Interviewer: The target is a bacterial helix-turn-helix transcriptional regulator: MQRNRRPSLQTLRVLAALAERPRDWLYGLEIAERTALKSGSLYPILIRCAERGLLESQWLDPIEPGRPPRHAYRILPAGIRALEEAGGSSAPTTNPITSSREYFA

The starting design is an 84-residue minibinder: SPEIQKRFAEAFDFFTLDFIMIVLEEKSLEVVELSKKMAKDFVKEFLEFEGVEDKGDINFIMRLKNNFLNLLDKMAEKIKKEQQ

Predicted complex (target, then binder):
Amino acid sequence: MQRNRRPSLQTLRVLAALAERPRDWLYGLEIAERTALKSGSLYPILIRCAERGLLESQWLDPIEPGRPPRHAYRILPAGIRALEEAGGSSAPTTNPITSSREYFA
Amino acid sequence: SPEIQKRFAEAFDFFTLDFIMIVLEEKSLEVVELSKKMAKDFVKEFLEFEGVEDKGDINFIMRLKNNFLNLLDKMAEKIKKEQQ
């Protein structure tokens, strides 16, 4: 019932996707594509993570004029720490080697 | 549960905003139909993800979904009239 201590596996997938480029802003639909999470699961996760300070959100103006701004997300240092704290037992395939995808794929 | 209802309303609002703006800009009946499908799928996914079992919460969520579907139907009628 009390879950403040440990993020769900789905939450860790969201944080990991944002942590690949921690200075970049991603739209919710981009995060959905990268994580393979369904939108009805993803958006509640994004909102909860933002409430806990693990990521931030911002309305970004599109490059093309006349289009509405879109809501985008970026990981914060606390989100990166949550990934590191989970990395020993439940983290997505994080490695000490810089080219981990190629090495273990 | 006021907490689950608030969370759905916020998540659904963020999700549906892009579709409303695209429909207004493109004035496409195809985009309206896609938006209706995406909204129905979002609700199903949310109910499963959050484990919503309370009938009052489900009824609230279904009302918000139906309100959005009705908005999309109104937008479709405007598009049809403009295309005569």

Where do they meet?

Designer: Two binder helices lie across the target's helical stretch from Ser39 to Arg48. The first also reaches the target's strand residues Trp59, Arg70 and His71, and a loop carrying Arg67 and Pro68. All structures and binding effects here are computed estimates that only experiments could confirm.

Interviewer: With the starting design as the reference, is the interaction likely to be reinforced by changing alanine 11 to tyrosine and methionine 21 to phenylalanine?

Designer: No, it is predicted to be badly undermined. In the binder's first helix, Ala11 rests against target Tyr43 and Pro44, and Met21 against Pro68. The variant has no reliable bound structure. Tyrosine may be too bulky for alanine's space, but either mutation could be responsible.

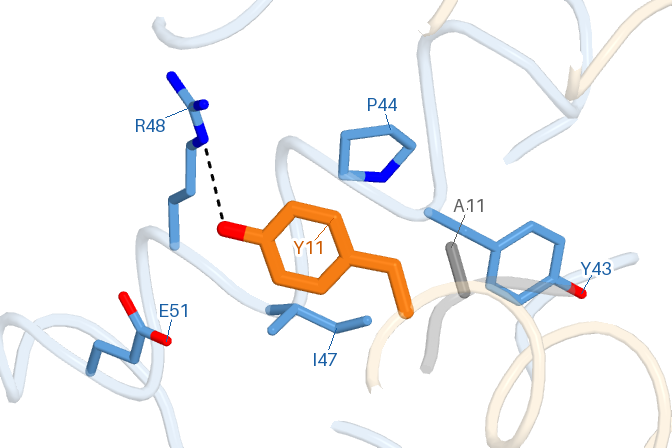
Alanine 11 to tyrosine, with the old side chain gray, the new one orange, and target residues including Tyr43 and Pro44 blue. Each close-up shows one of several predicted models, with close polar atoms joined by dashes; the description keeps to bonds found in a majority of the models.

Interviewer: Would glutamate 45 to aspartate be worth keeping?

Designer: No, predicted binding declines. Glu45, in the binder's second helix, touches target Lys38 and Gly40 and hydrogen bonds to the backbone of Ser39 and Gly40. The variant's placement is uncertain, but aspartate keeps the charge and is one carbon shorter, which suggests that reach matters.

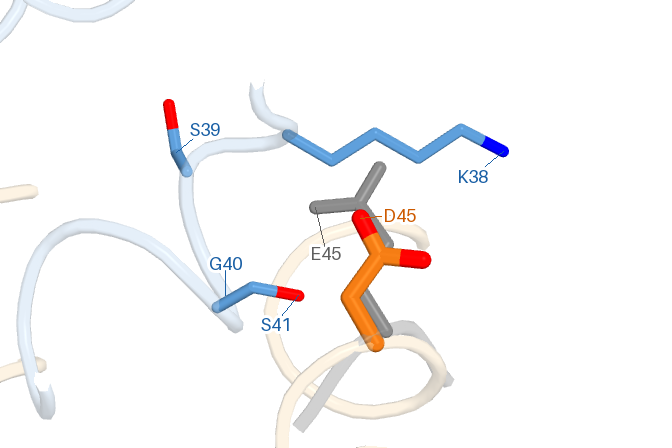
Glutamate 45 to aspartate, beside target Lys38, Ser39 and Gly40.

Interviewer: Do phenylalanine 14 to tyrosine and phenylalanine 49 to asparagine improve complementarity?

Designer: No, modelled binding worsens greatly. Binder Phe14 nestles among target Tyr43, Ile47, Trp59 and His71, while binder Phe49 covers Ser41, Pro44 and Ile45. No dependable arrangement emerges afterward. Both mutations add polarity at largely nonpolar contacts, a plausible cost that I cannot divide between them.

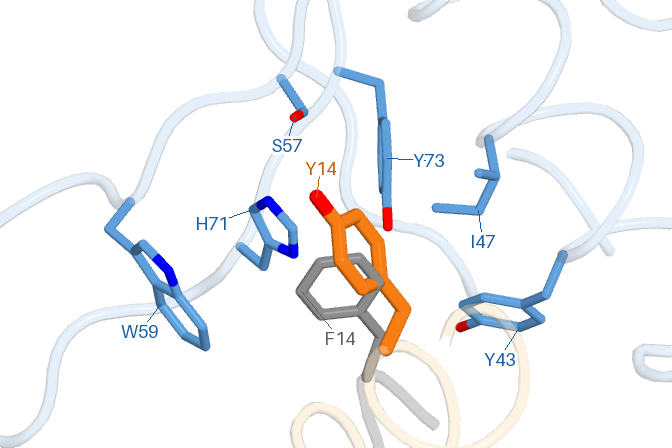
Phenylalanine 14 to tyrosine, among target Tyr43, Ile47, Trp59 and His71.

Interviewer: Are glutamate 10 to lysine and alanine 11 to glutamate likely to reinforce the interaction?

Designer: No, it is expected to be much weaker, and the new contacts are unclear. Binder Glu10 sits near the like charge of target Glu51, so lysine could ease repulsion. However, replacing binder Ala11 may bury a larger, charged group against target Tyr43 and Pro44. The pairing leaves that explanation unproven.

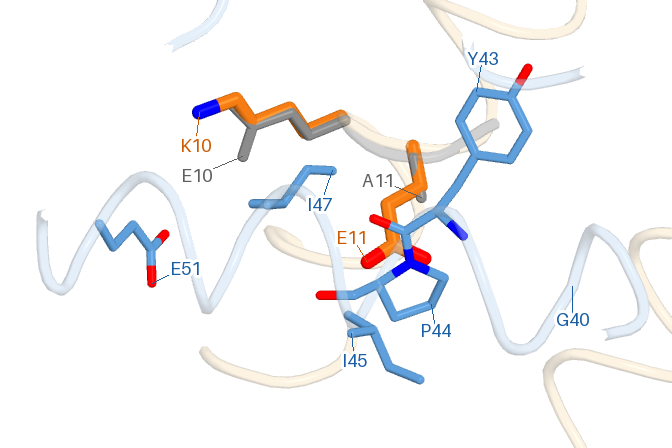
Glutamate 10 to lysine and alanine 11 to glutamate, overlaid on the reference pose near target Tyr43, Pro44 and Glu51.

Interviewer: If glutamate 45 to tryptophan were adopted, would it be worth keeping?

Designer: No, computed binding falls sharply, with no convincing placement of the binder. Tryptophan's bulky ring cannot accept hydrogen bonds as a carboxylate does, so it probably forfeits the link to the target backbone at Ser39 and Gly40.

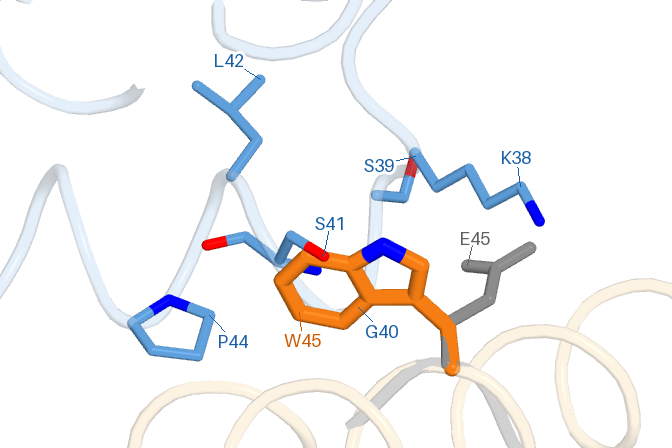
Glutamate 45 to tryptophan, overlaid on the reference pose near target Lys38, Ser39 and Gly40.

Interviewer: Does phenylalanine 49 to isoleucine improve the fit?

Designer: No, predicted binding is far worse. The original ring extends from the binder's second helix over target Ser41, Pro44 and Ile45. Where isoleucine would sit is unresolved, but it is also hydrophobic, so that property alone seems insufficient.

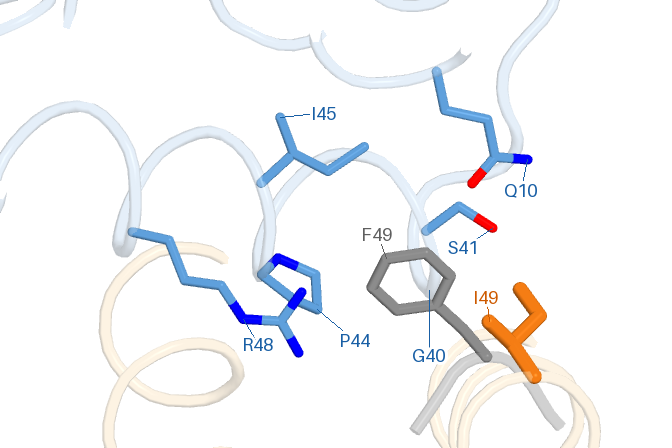
Phenylalanine 49 to isoleucine, facing target Ser41, Pro44 and Ile45.

Interviewer: Is phenylalanine 49 to serine likely to strengthen the interaction?

Designer: No, the prediction is a large loss, without a trustworthy bound structure. Serine is small and polar, and would presumably leave bare the part of target Pro44 and Ile45 that the ring covers.

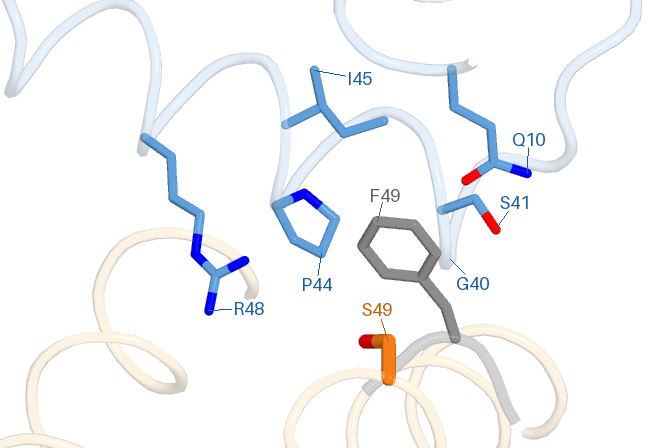
Phenylalanine 49 to serine, near target Ser41, Pro44 and Ile45.

Interviewer: Would you keep phenylalanine 49 to valine?

Designer: No, expected binding drops steeply, and the binder's position is again uncertain. Valine is nonpolar but probably too short to span target Ser41, Pro44 and Ile45. Like isoleucine, it branches close to the backbone and offers no flat face.

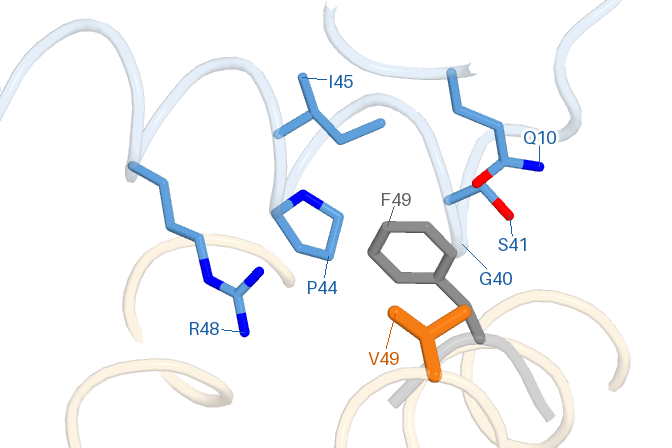
Phenylalanine 49 to valine, opposite target Ser41, Pro44 and Ile45.

Interviewer: Does complementarity improve with methionine 21 to valine and phenylalanine 49 to histidine?

Designer: No, modelled binding is much poorer, and neither new side chain can be placed reliably. Histidine offers target Pro44 and Ile45 a smaller, more polar ring, while valine may fall short of Pro68. Either could contribute.

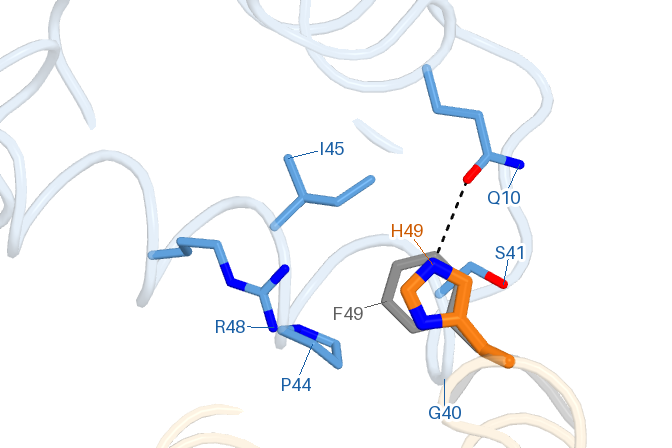
Phenylalanine 49 to histidine, beside target Ser41, Pro44 and Ile45.

Interviewer: Is the interaction likely to be reinforced by phenylalanine 46 to valine?

Designer: No, it is predicted to weaken. Phe46, in the binder's second helix, leans on target Pro44. The variant gives no clear geometry, though valine may simply be too short to maintain that contact.

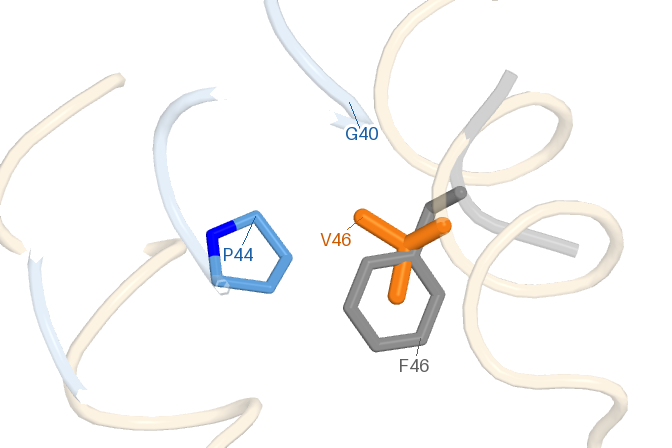
Phenylalanine 46 to valine, near target Gly40 and Pro44.

Interviewer: Would phenylalanine 46 to leucine be worth adopting?

Designer: Not especially; computed binding barely changes. Leucine preserves the contact with target Pro44, although binder Arg7 no longer rests against target Arg48. A nonpolar side chain with enough reach apparently suffices here. The starting design remains the reference.

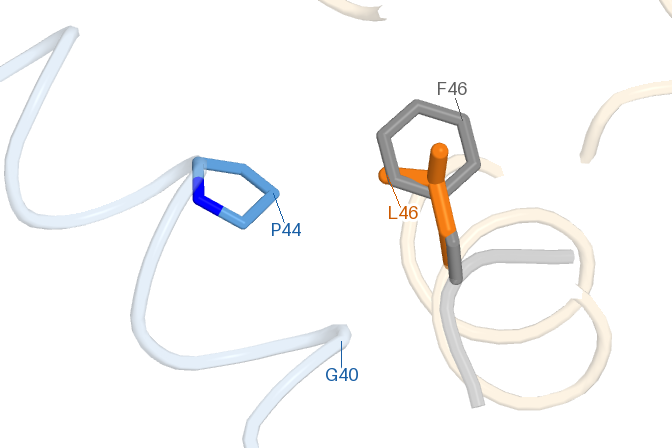
Phenylalanine 46 to leucine, near target Gly40 and Pro44.

Interviewer: Do glutamate 10 to glutamine and glutamate 25 to lysine improve complementarity?

Designer: Yes, predicted binding improves, and both enter the reference. Binder Gln10 sheds the negative charge near target Glu51 and settles against Ile47. Farther along the first helix, binder Glu25 had a salt bridge with target Arg67, which the lysine only grazes. The gain at position 10 may outweigh that loss, but neither mutation is seen alone.

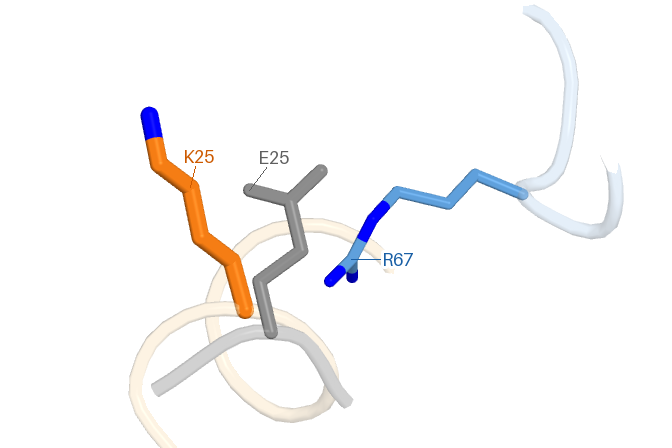
Glutamate 25 to lysine beside target Arg67, with the old binder overlaid on the new pose.

Interviewer: Are lysine 25 to aspartate and glutamate 45 to tryptophan likely to reinforce this reference's interaction?

Designer: No, it is expected to suffer greatly, with no settled binding arrangement. Aspartate might attract target Arg67, but tryptophan removes the carboxylate that bonds to Ser39 and Gly40. Since that mutation alone gives a large predicted loss in the starting design, it is the likelier cause.

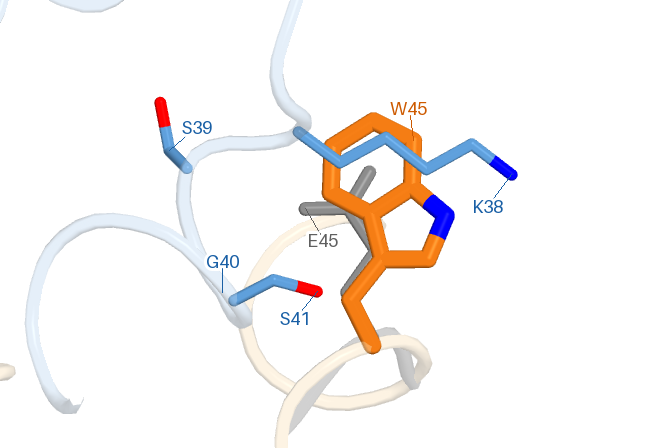
Glutamate 45 to tryptophan, superimposed on the reference pose beside target Lys38, Ser39 and Gly40.

Interviewer: Is phenylalanine 42 to methionine worth keeping?

Designer: No, modelled binding declines heavily. Phe42, in the binder's second helix, lies over target Ser39, Gly40 and Tyr43. Methionine's contacts cannot be established. Glycine leaves the target backbone exposed, and a flat ring may cover it better than a flexible chain.

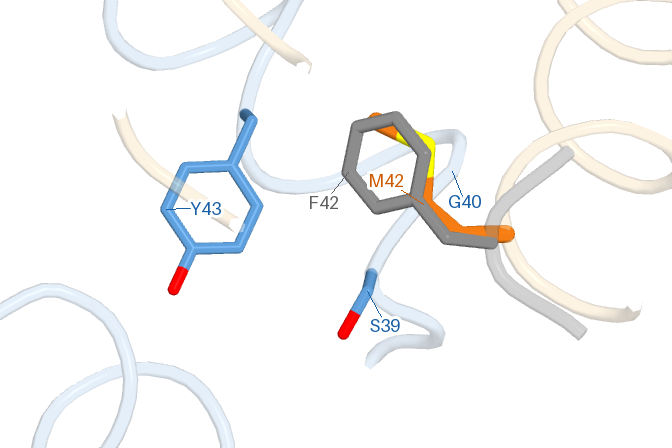
Phenylalanine 42 to methionine, by target Ser39, Gly40 and Tyr43.

Interviewer: Does arginine 7 to leucine improve the fit at the interface?

Designer: Yes, predicted binding improves greatly, and this becomes the reference. Arg7, early in the binder's first helix, forms a salt bridge with target Glu51 but also presses against the positively charged Arg48. Leucine instead contacts target Pro44 and Ile47. Nonpolar packing and relief from repulsion appear to be worth more than the salt bridge.

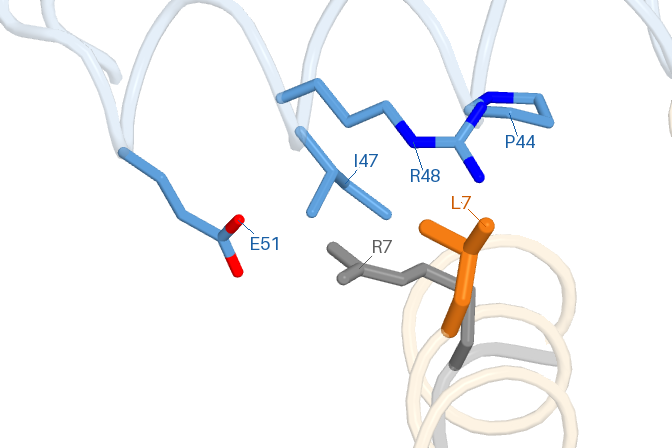
Arginine 7 to leucine, among target Pro44, Ile47, Arg48 and Glu51.

Interviewer: Is phenylalanine 15 to tyrosine likely to reinforce the interaction?

Designer: No, the prediction leaves it about as it is. Either ring reaches from the binder's first helix to target Ser39 and Tyr43. Tyrosine also touches target Leu29, and the contacts don't explain why that brings no benefit. The reference keeps Phe15.

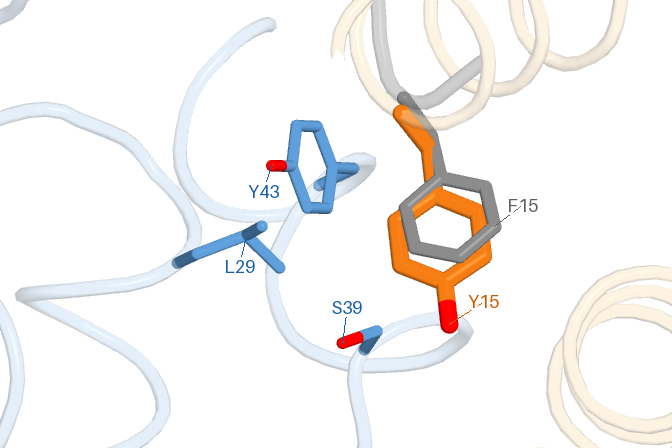
Phenylalanine 15 to tyrosine, beside target Leu29, Ser39 and Tyr43.

Interviewer: If glutamate 45 to lysine were adopted, would you keep it?

Designer: No, computed binding is far weaker, and no credible complex emerges. Lysine cannot replace glutamate as a hydrogen bond acceptor for the target backbone at Ser39 and Gly40, and its positive charge may also repel target Lys38.

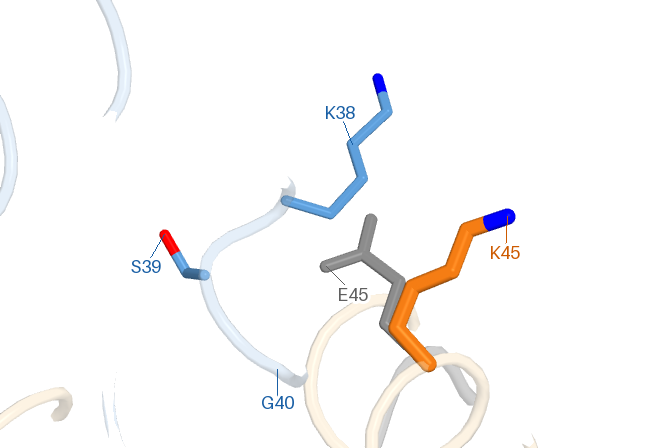
Glutamate 45 to lysine, near target Lys38, Ser39 and Gly40.

Interviewer: Does methionine 21 to aspartate improve complementarity?

Designer: Yes, predicted binding improves, and the mutation joins the reference. Methionine touches only target Pro68. Aspartate keeps that contact, lies against target Arg70, and forms salt bridges with Arg67 and Arg70. Binder Leu24 also comes to rest on target Arg67. A negative charge seems well suited to this positive patch.

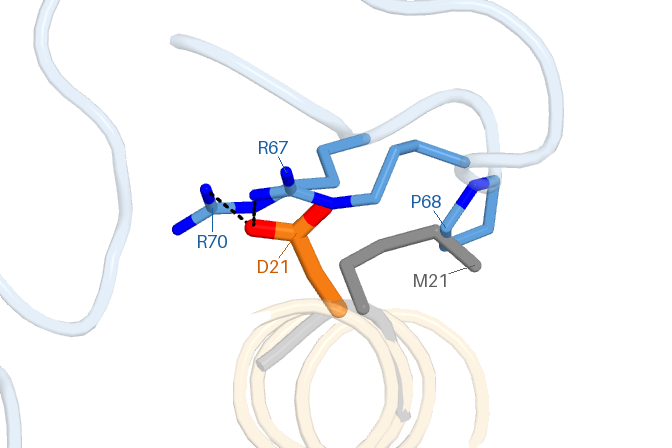
Methionine 21 to aspartate near target Arg67, Pro68 and Arg70, with the old binder overlaid on the new pose.

Interviewer: Which design ranks best overall?

Designer: The one carrying Leu7, Gln10, Asp21 and Lys25, which has a confidently modelled interface and is predicted to bind far better than the start. Its sequence is: SPEIQKLFAQAFDFFTLDFIDIVLKEKSLEVVELSKKMAKDFVKEFLEFEGVEDKGDINFIMRLKNNFLNLLDKMAEKIKKEQQ

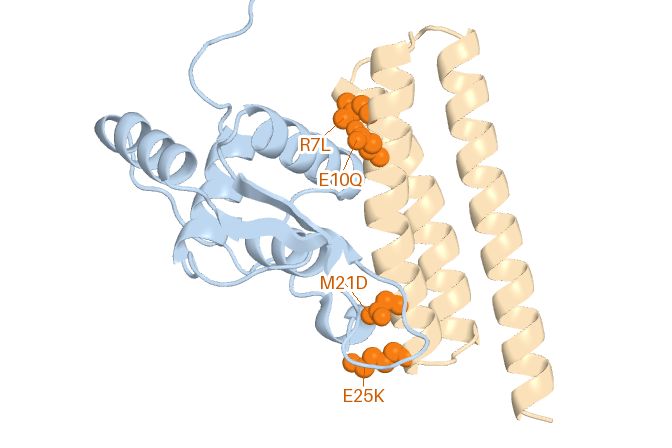
The final complex, with the target pale blue, the binder pale orange, and side chains that differ from the start as orange spheres.

Interviewer: What does this target want from a binder?

Designer: The predictions favor nonpolar cover around target Tyr43, Pro44 and Ile47. On the binder, that means leucine at 7, phenylalanine at 42 and 49, phenylalanine or leucine at 46, and phenylalanine or tyrosine at 15. The binder's small Ala11 and aromatic Phe14 also look worth preserving, though that evidence comes from paired mutations.

Around this core, they favor well-placed acids: binder Glu45 reaching the target backbone at Ser39 and Gly40, and binder Asp21 meeting target Arg67 and Arg70. Binder Asp18 and Glu50 form salt bridges with target Arg70 and Arg48 respectively, but no variant tests them.

They disfavor shorter, bulkier or positive replacements at binder position 45, loss of the ring at 42 or 49, and a side chain as short as valine at 46. Like charges facing target Arg48, and probably Glu51, also seem best avoided.